# Mutations in a minibinder against the molybdopterin synthase sulfur carrier subunit

Target, the molybdopterin synthase sulfur carrier subunit from Gammaproteobacteria: MIQVNYFARYRELLGSEQETLQWEPALASLRDLRERLVSRGELWAQTLGQANLMCARNQALCTLDEPLCDGDDIAFFPPVTGG

Starting binder, 71 residues: SEEERKRAVKEAVDLLLTLKENPDAPEEERERKIRRLRELLKRLGGSNRFVRSTFKRVFPSEYDRYFESLQ

In silico complex, binder last:
């Protein structure tokens, strides 16, 4: 099982702060996980489909190329832009 | 407890990101969130890696001042 956490406007738009998913071999990276979530429908695609979203694996900031393992705690949050 | 710590970590990260995303939010709302964030940071003792790295990423100048003041 993988735990996925959503922060800031992702949490607000999706109406959920976390969910649990079953890990499977096709979910080999955070990129694969993001693509799976985006495929759920228009809301998910519009929310998580930005190429520069930020992510963390087991509370360490990382990129979408990070390997995903069964038991991981994943976070997605909107990109930080300088003001 | 560990569950309370995990919840506090998530709330602190969420507040940091929300404050960054909403620079135009009403001042009273921002002040309330900043006060809550300061409480969480004090409870966490300034040592949580996820909170620190997020804080440094979204507010680097404030990060330096805040952690200097925790000495």
């Amino acid at each position: 099982m993988i735990q996925v956490n959503y922060f800031a406007r992702y949490r607000e738009l999706l109406g959920s702060e976390q969910e649990t998913l079953q890990w499977e071999p096709a979910l080999a990276s955070l990129r694969d996980l993001r693509e799976r979530l985006v495929s759920r429908g228009e809301l998910w695609a519009q929310t998580l489909g930005q190429a520069n979203l930020m992510c963390a694996r087991n509370q360490a900031l990382c990129t979408l190329d990070e390997p995903l393992c069964d038991g991981d705690d994943i976070a997605f949050f909107p990109p930080v832009t300088g003001g | 407890s560990e569950e309370e710590r995990k919840r506090a970590v998530k709330e602190a990260v969420d507040l940091l990101l929300t404050l960054k995303e909403n620079p135009d939010a009403p001042e009273e709302e921002r002040e309330r969130k900043i006060r809550r964030l300061r409480e969480l940071l004090k409870r966490l003792g300034g040592s949580n890696r996820f909170v620190r790295s997020t804080f440094k990423r979204v507010f680097p100048s404030e990060y330096d001042r805040y952690f200097e003041s925790l000495q």

The site was a strand surface bearing the target's hydrophobic Phe7, Met54, Ala56 and Phe77, bordered by loop residues Gln59, Leu61 and Val80 and by a helix carrying Arg9 and Arg11. The binder met it with helices 1 and 3.

All structures and outcomes here were predicted by a model, not measured, and real binding may differ. Each variant was made from the best design so far, the template, and compared with it. Mutations always refer to the binder.

## Glu21→Val

Glu21, in helix 1, formed a salt bridge with target Arg9, hydrogen-bonded to its backbone, and lay against it and Pro78. The predicted interface after the mutation was less stable. Valine only grazed target Ala8, and the loss of the polar pairing probably explained the decline.

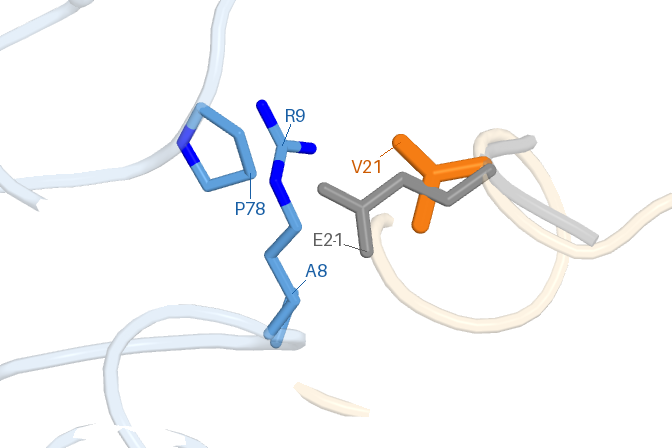
Glu21→Val beside target Ala8, Arg9 and Pro78, with the old side chain gray, the new one orange and target residues blue. Here and below, any dashes link polar atoms that lie close in one sampled model; the text follows the consensus of the predictions, so the two can differ.

## Phe50→Val

Phe50, in helix 3, rested on target Ala56, Gln59 and Phe77. The variant's modelled grip loosened greatly, and the binder could not be placed reliably. Valine is hydrophobic too, but was probably too small to cover the surface under the ring.

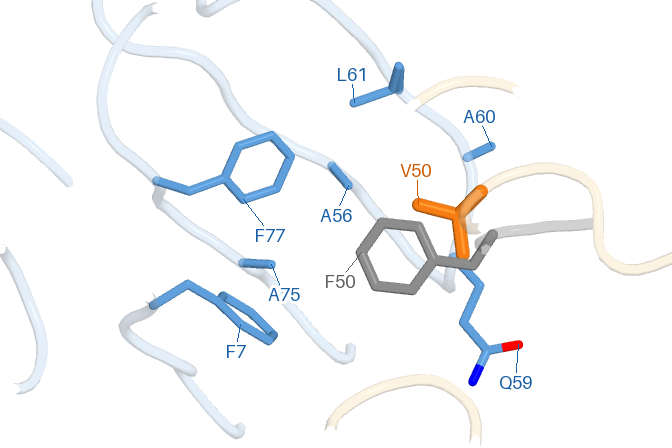
Phe50→Val among target Phe7, Ala56, Gln59 and Phe77.

## Glu21→Arg

This mutation reversed the charge of the glutamate paired with target Arg9. The computed consequence for complex formation was a loss. Arg21 sat near that same arginine, suggesting repulsion, which a new hydrogen bond from binder Lys20 to the backbone of target Thr81 did not offset.

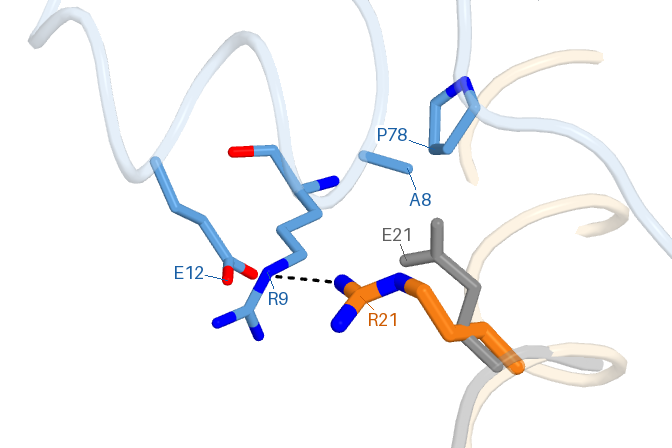
Glu21→Arg near target Arg9, Glu12 and Pro78.

## Asp14→Leu, Leu17→Met and Lys20→His

In helix 1, Asp14 touched target Phe7, hydrogen-bonded to the Ala8 backbone and formed a salt bridge with Arg11. Binder Leu17 covered target Phe7 and Phe77, while Lys20 met target Val80. The predicted effect was much weaker binding, with no dependable pose. Losing the aspartate's polar contacts was a plausible cause, although no mutation was tested alone.

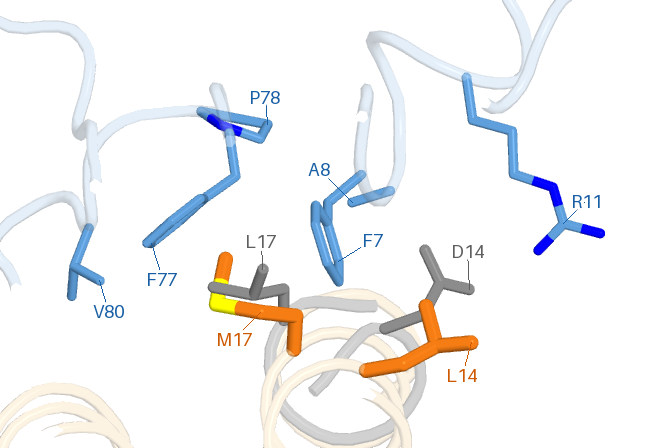
Leu17→Met and Asp14→Leu with target Phe7, Ala8, Arg11 and Phe77.

## Lys6→Gln

Lys6, early in helix 1, had no consistent contact with the target. When glutamine was introduced, predicted binding improved, and the variant became the template. Gln6 hydrogen-bonded to target Gln59. Amides can both donate and accept hydrogen bonds, which probably suited this pairing.

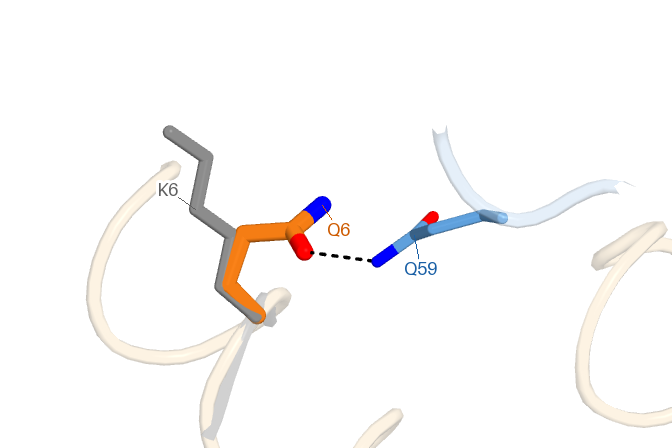
Lys6→Gln beside target Gln59.

## Val9→Ala, Lys20→Leu and Ser53→Arg

In helix 1, Val9 brushed target Gln59 and Lys20 lay on target Val80; Ser53, in helix 3, met target Leu61. The binder's modelled hold was far weaker, and its position became uncertain. A long, charged arginine may have fitted poorly beside Leu61, but its effect was not isolated.

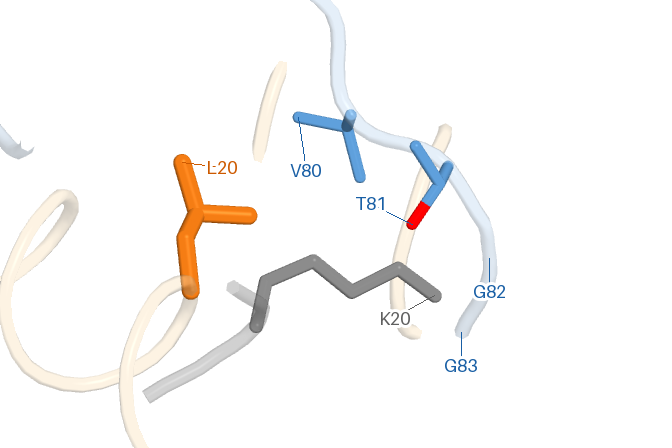
Lys20→Leu near target Val80, Thr81, Gly82 and Gly83.

## Asp14→Glu and Ser53→Tyr

Asp14 engaged target Phe7, Ala8 and Arg11, and Ser53 touched target Leu61. With both enlarged, the predicted interface was much less stable.

Glu14 kept the backbone hydrogen bond and salt bridge but left target Phe7, while Tyr53 reached target Met54 and Leu61. Binder Leu17 and Phe50 gained packing, but the binder's Gln6, Glu21 and Arg57 lost contact with target Gln59, Pro78 and Met54, respectively. The added bulk may have shifted the binder on the site.

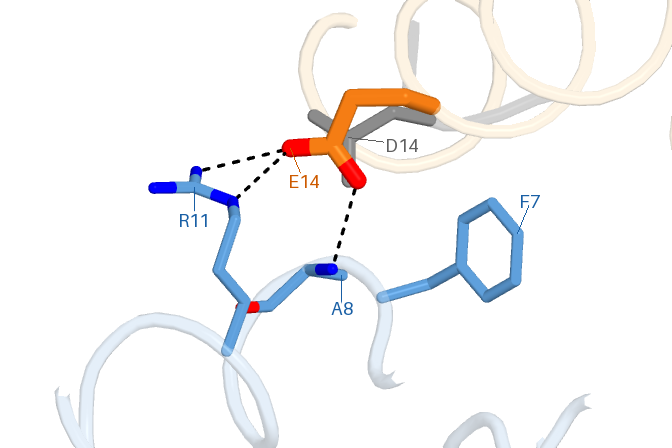
Asp14→Glu with target Phe7, Ala8 and Arg11.

## Phe50→Glu

An acid replaced the ring that lay on target Ala56, Gln59 and Phe77. The predicted grip loosened sharply, and no credible arrangement emerged. Burying a carboxylate on this largely nonpolar patch would probably cost hydration as well as aromatic packing.

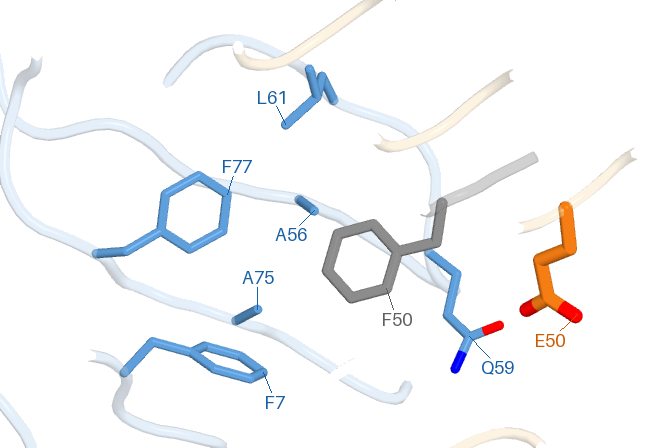
Phe50→Glu, laid onto the template's pose, with target Phe7, Ala56, Gln59 and Phe77.

## Val9→Ala, Lys10→Leu and Lys20→Leu

Lys10, in helix 1, hydrogen-bonded to target Asn5 and lay along Phe7. Val9 skimmed target Gln59, and Lys20 met target Val80. Complex formation was predicted to suffer.

Leu10 kept only the packing on Phe7, Ala9 made no lasting contact, and Leu20 scarcely reached Val80. Binder Thr18 gained a hydrogen bond to target Arg11, but Gln6 lost target Gln59 and Leu17 left target Phe7. Lysine's reach and polar tip may both have been missed.

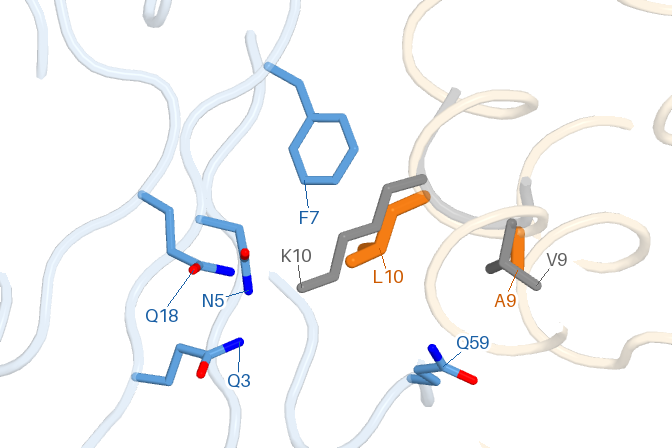
Lys10→Leu and Val9→Ala near target Asn5, Phe7 and Gln59.

## Lys10→Ile

Here the lysine contacting target Asn5 and Phe7 was changed alone. The expected effect was weaker binding. Ile10 rested against target Phe7 and Gln59 but could not hydrogen-bond to Asn5. Binder Gln6 also lost its bond, and Ser53 left target Leu61. As with leucine, nonpolar contact seemed insufficient here.

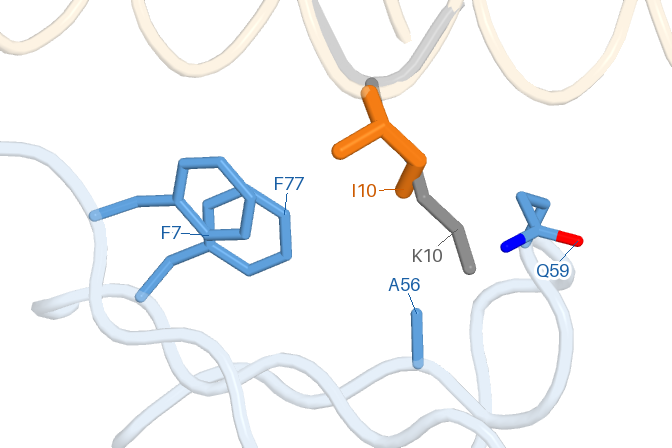
Lys10→Ile with target Phe7, Ala56, Gln59 and Phe77, the old binder laid onto the new pose.

## Phe50→Ser

Serine replaced the ring covering target Ala56, Gln59 and Phe77. When it entered the template, predicted binding declined steeply, leaving no trustworthy pose. A small polar group presumably left the hydrophobic patch unfilled.

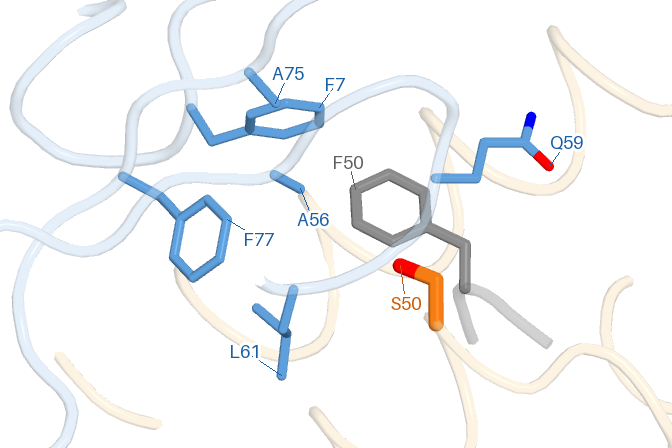
Phe50→Ser among target Phe7, Ala56, Gln59 and Phe77.

## Val13→Lys, Asp14→Ala and Arg57→Trp

Val13 and Asp14 both touched target Phe7, the aspartate also bonding to target Ala8 and Arg11. Arg57, in helix 3, lay against target Met54 and Val80. The computed hold was far weaker, and the binder had no well-defined placement. A charge beside Phe7, the missing carboxylate or the bulky tryptophan could each have contributed.

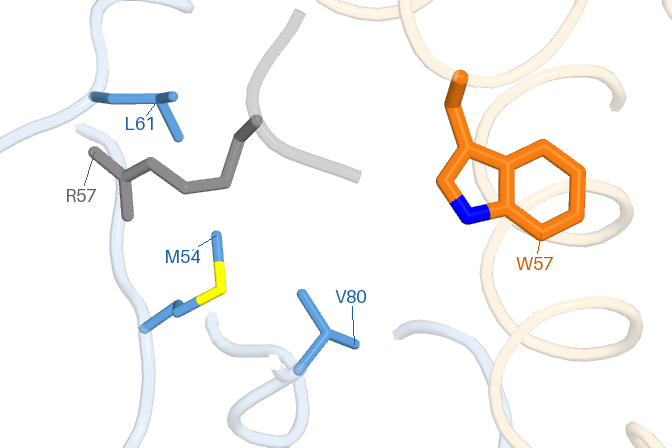
Arg57→Trp, laid onto the template's pose, with target Met54, Leu61 and Val80.

## Asn22→His, Arg57→Leu and Val58→Ala

Loop residue Asn22 had no regular target partner. In helix 3, Arg57 touched target Met54 and Val80, and Val58 also met Val80. The predicted interface was more stable, and all three mutations were carried forward.

His22 hydrogen-bonded to target Glu12, Leu57 settled on target Leu61, and Ala58 only brushed Val80. Binder Arg49 gained a hydrogen bond to the backbone of target Asn58, while Lys10 and Asp14 added packing against target Asn5 and Arg11, respectively. The new polar bonds or the leucine pairing may have helped, but their shares could not be separated.

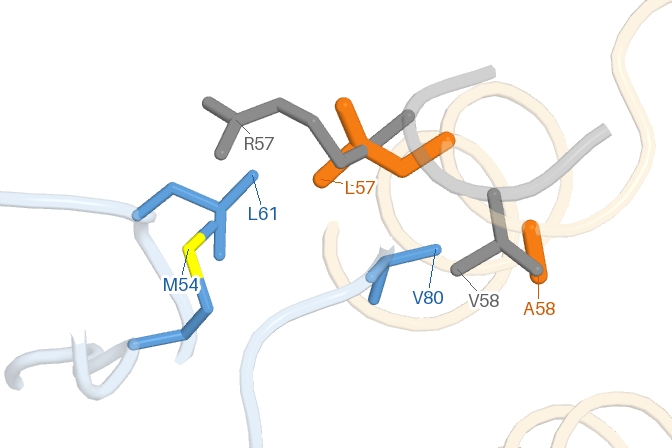
Arg57→Leu and Val58→Ala beside target Met54, Leu61 and Val80.

## Glu21→Arg and Ser53→Arg

Glu21 still paired with target Arg9, and Ser53 touched target Leu61. The modelled grip loosened drastically, with no reliable pose. Arg21 alone had done less harm in an earlier template, suggesting that Arg53 added to the likely charge repulsion.

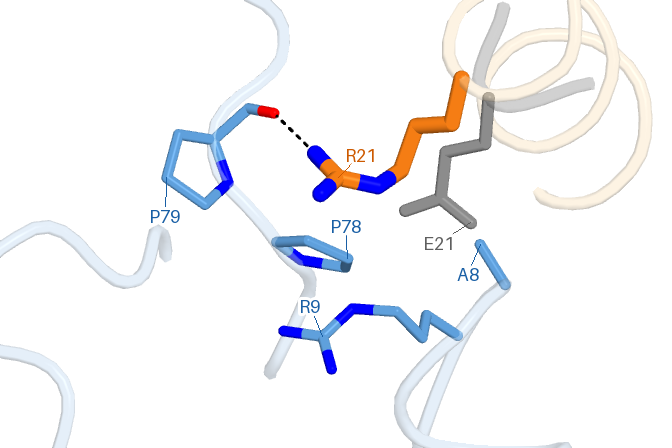
Glu21→Arg near target Ala8, Arg9, Pro78 and Pro79.

## Ser47→Arg and Phe67→Ala

Neither Ser47, in a loop, nor Phe67, in helix 4, contacted the target consistently. The predicted consequence for complex formation was a gain, and this variant became the template. The new residues made no persistent contact either, so the contacts did not explain the result.

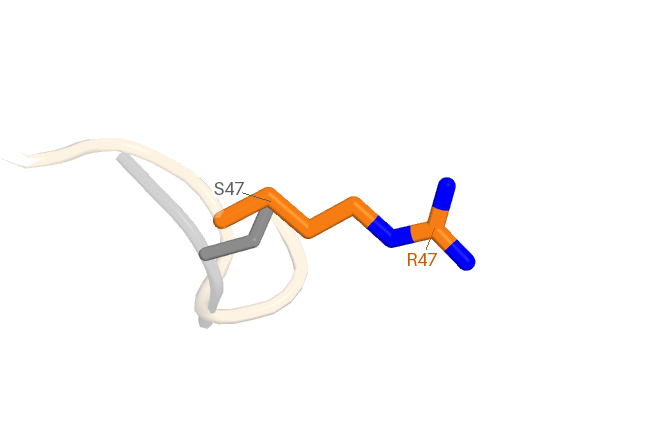
Ser47→Arg, with no target residue close enough to be drawn.

## Phe50→Arg and Leu57→Pro

Phe50 now lay among target Phe7, Ala56, Gln59, Ala75 and Phe77, and Leu57 spanned target Leu61 and Val80. Binding was expected to get much weaker.

Arg50 retained only Gln59, and Pro57 hardly reached Leu61. Binder Val9, Leu17 and Thr18 gained contacts, but Gln6 and Arg49 lost their hydrogen bonds and Ser53 its packing. Removing the ring probably hurt, and proline may also have distorted helix 3.

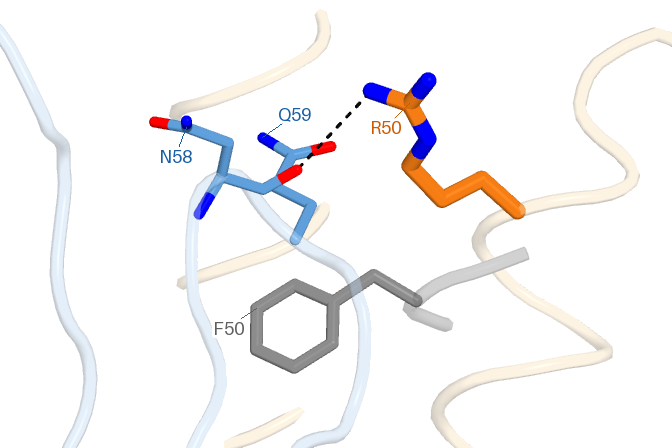
Phe50→Arg with target Asn58 and Gln59, the old binder laid onto the new pose.

## Glu4→Ala, Thr54→Ile and Ala58→Thr

Glu4, in helix 1, and Thr54, in helix 3, lacked stable target contacts, while Ala58 grazed target Val80. When these mutations were introduced, predicted binding improved, and they were kept. Ile54 packed against target Phe77 and Thr58 against Val80, whereas Ala4 still had no partner. Fuller coverage of the hydrophobic surface was a plausible reason, though no mutation was isolated.

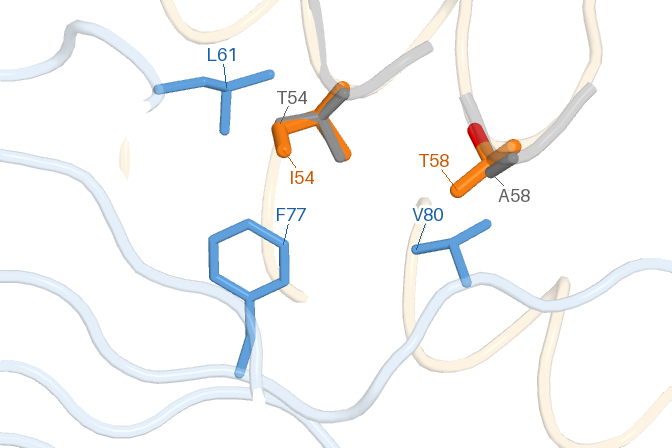
Thr54→Ile and Ala58→Thr with target Leu61, Phe77 and Val80.

## The accumulated mutations

Best design overall: SEEARQRAVKEAVDLLLTLKEHPDAPEEERERKIRRLRELLKRLGGRNRFVRSIFKLTFPSEYDRYAESLQ

Relative to the start, it carried Glu4→Ala, Lys6→Gln, Asn22→His, Ser47→Arg, Thr54→Ile, Arg57→Leu, Val58→Thr and Phe67→Ala. Its predicted binding was far better, with a confidently modelled interface. Binder Lys10 now formed a salt bridge with target Asp73, while the hydrogen bonds from binder His22 and Arg49 were no longer evident.

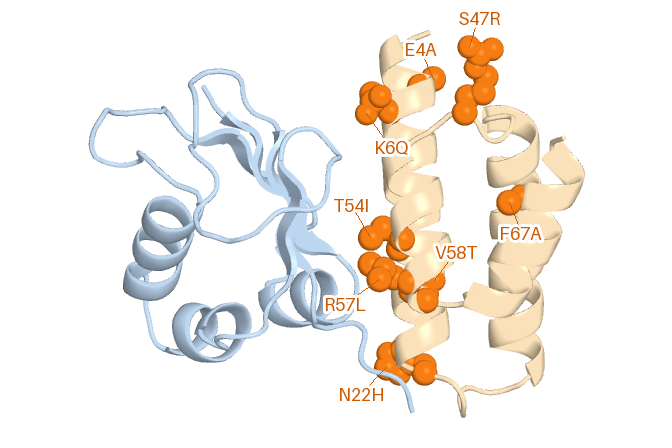
The final complex, with the target pale blue, the binder pale orange and side chains that differ from the start as orange spheres.

## What the predictions favored

On binder helix 1, the predictions favored hydrophobic Val13 and Leu17 over target Phe7, flanked by matched polar groups. These were an amide at position 6 for target Gln59, lysine at 10 for target Asn5 and Asp73, aspartate at 14 for target Ala8 and Arg11, and glutamate at 21 for target Arg9. Lys20 lay against target Val80. Evidence for positions 13, 14, 17 and 20 came only from combined mutations.

On helix 3, they favored the aromatic ring of Phe50, since every replacement tried fared far worse. More tentatively, they favored a small residue at 53, aliphatic side chains at 54 and 57, and threonine at 58, together covering target Leu61, Phe77 and Val80.

The changes to avoid were small or charged residues at binder position 50, loss or reversal of the charge at 21, and purely aliphatic side chains at 10. Bulky residues at 53, replacements of Asp14, and proline or tryptophan at 57 also appeared only in much poorer variants, though always alongside other mutations.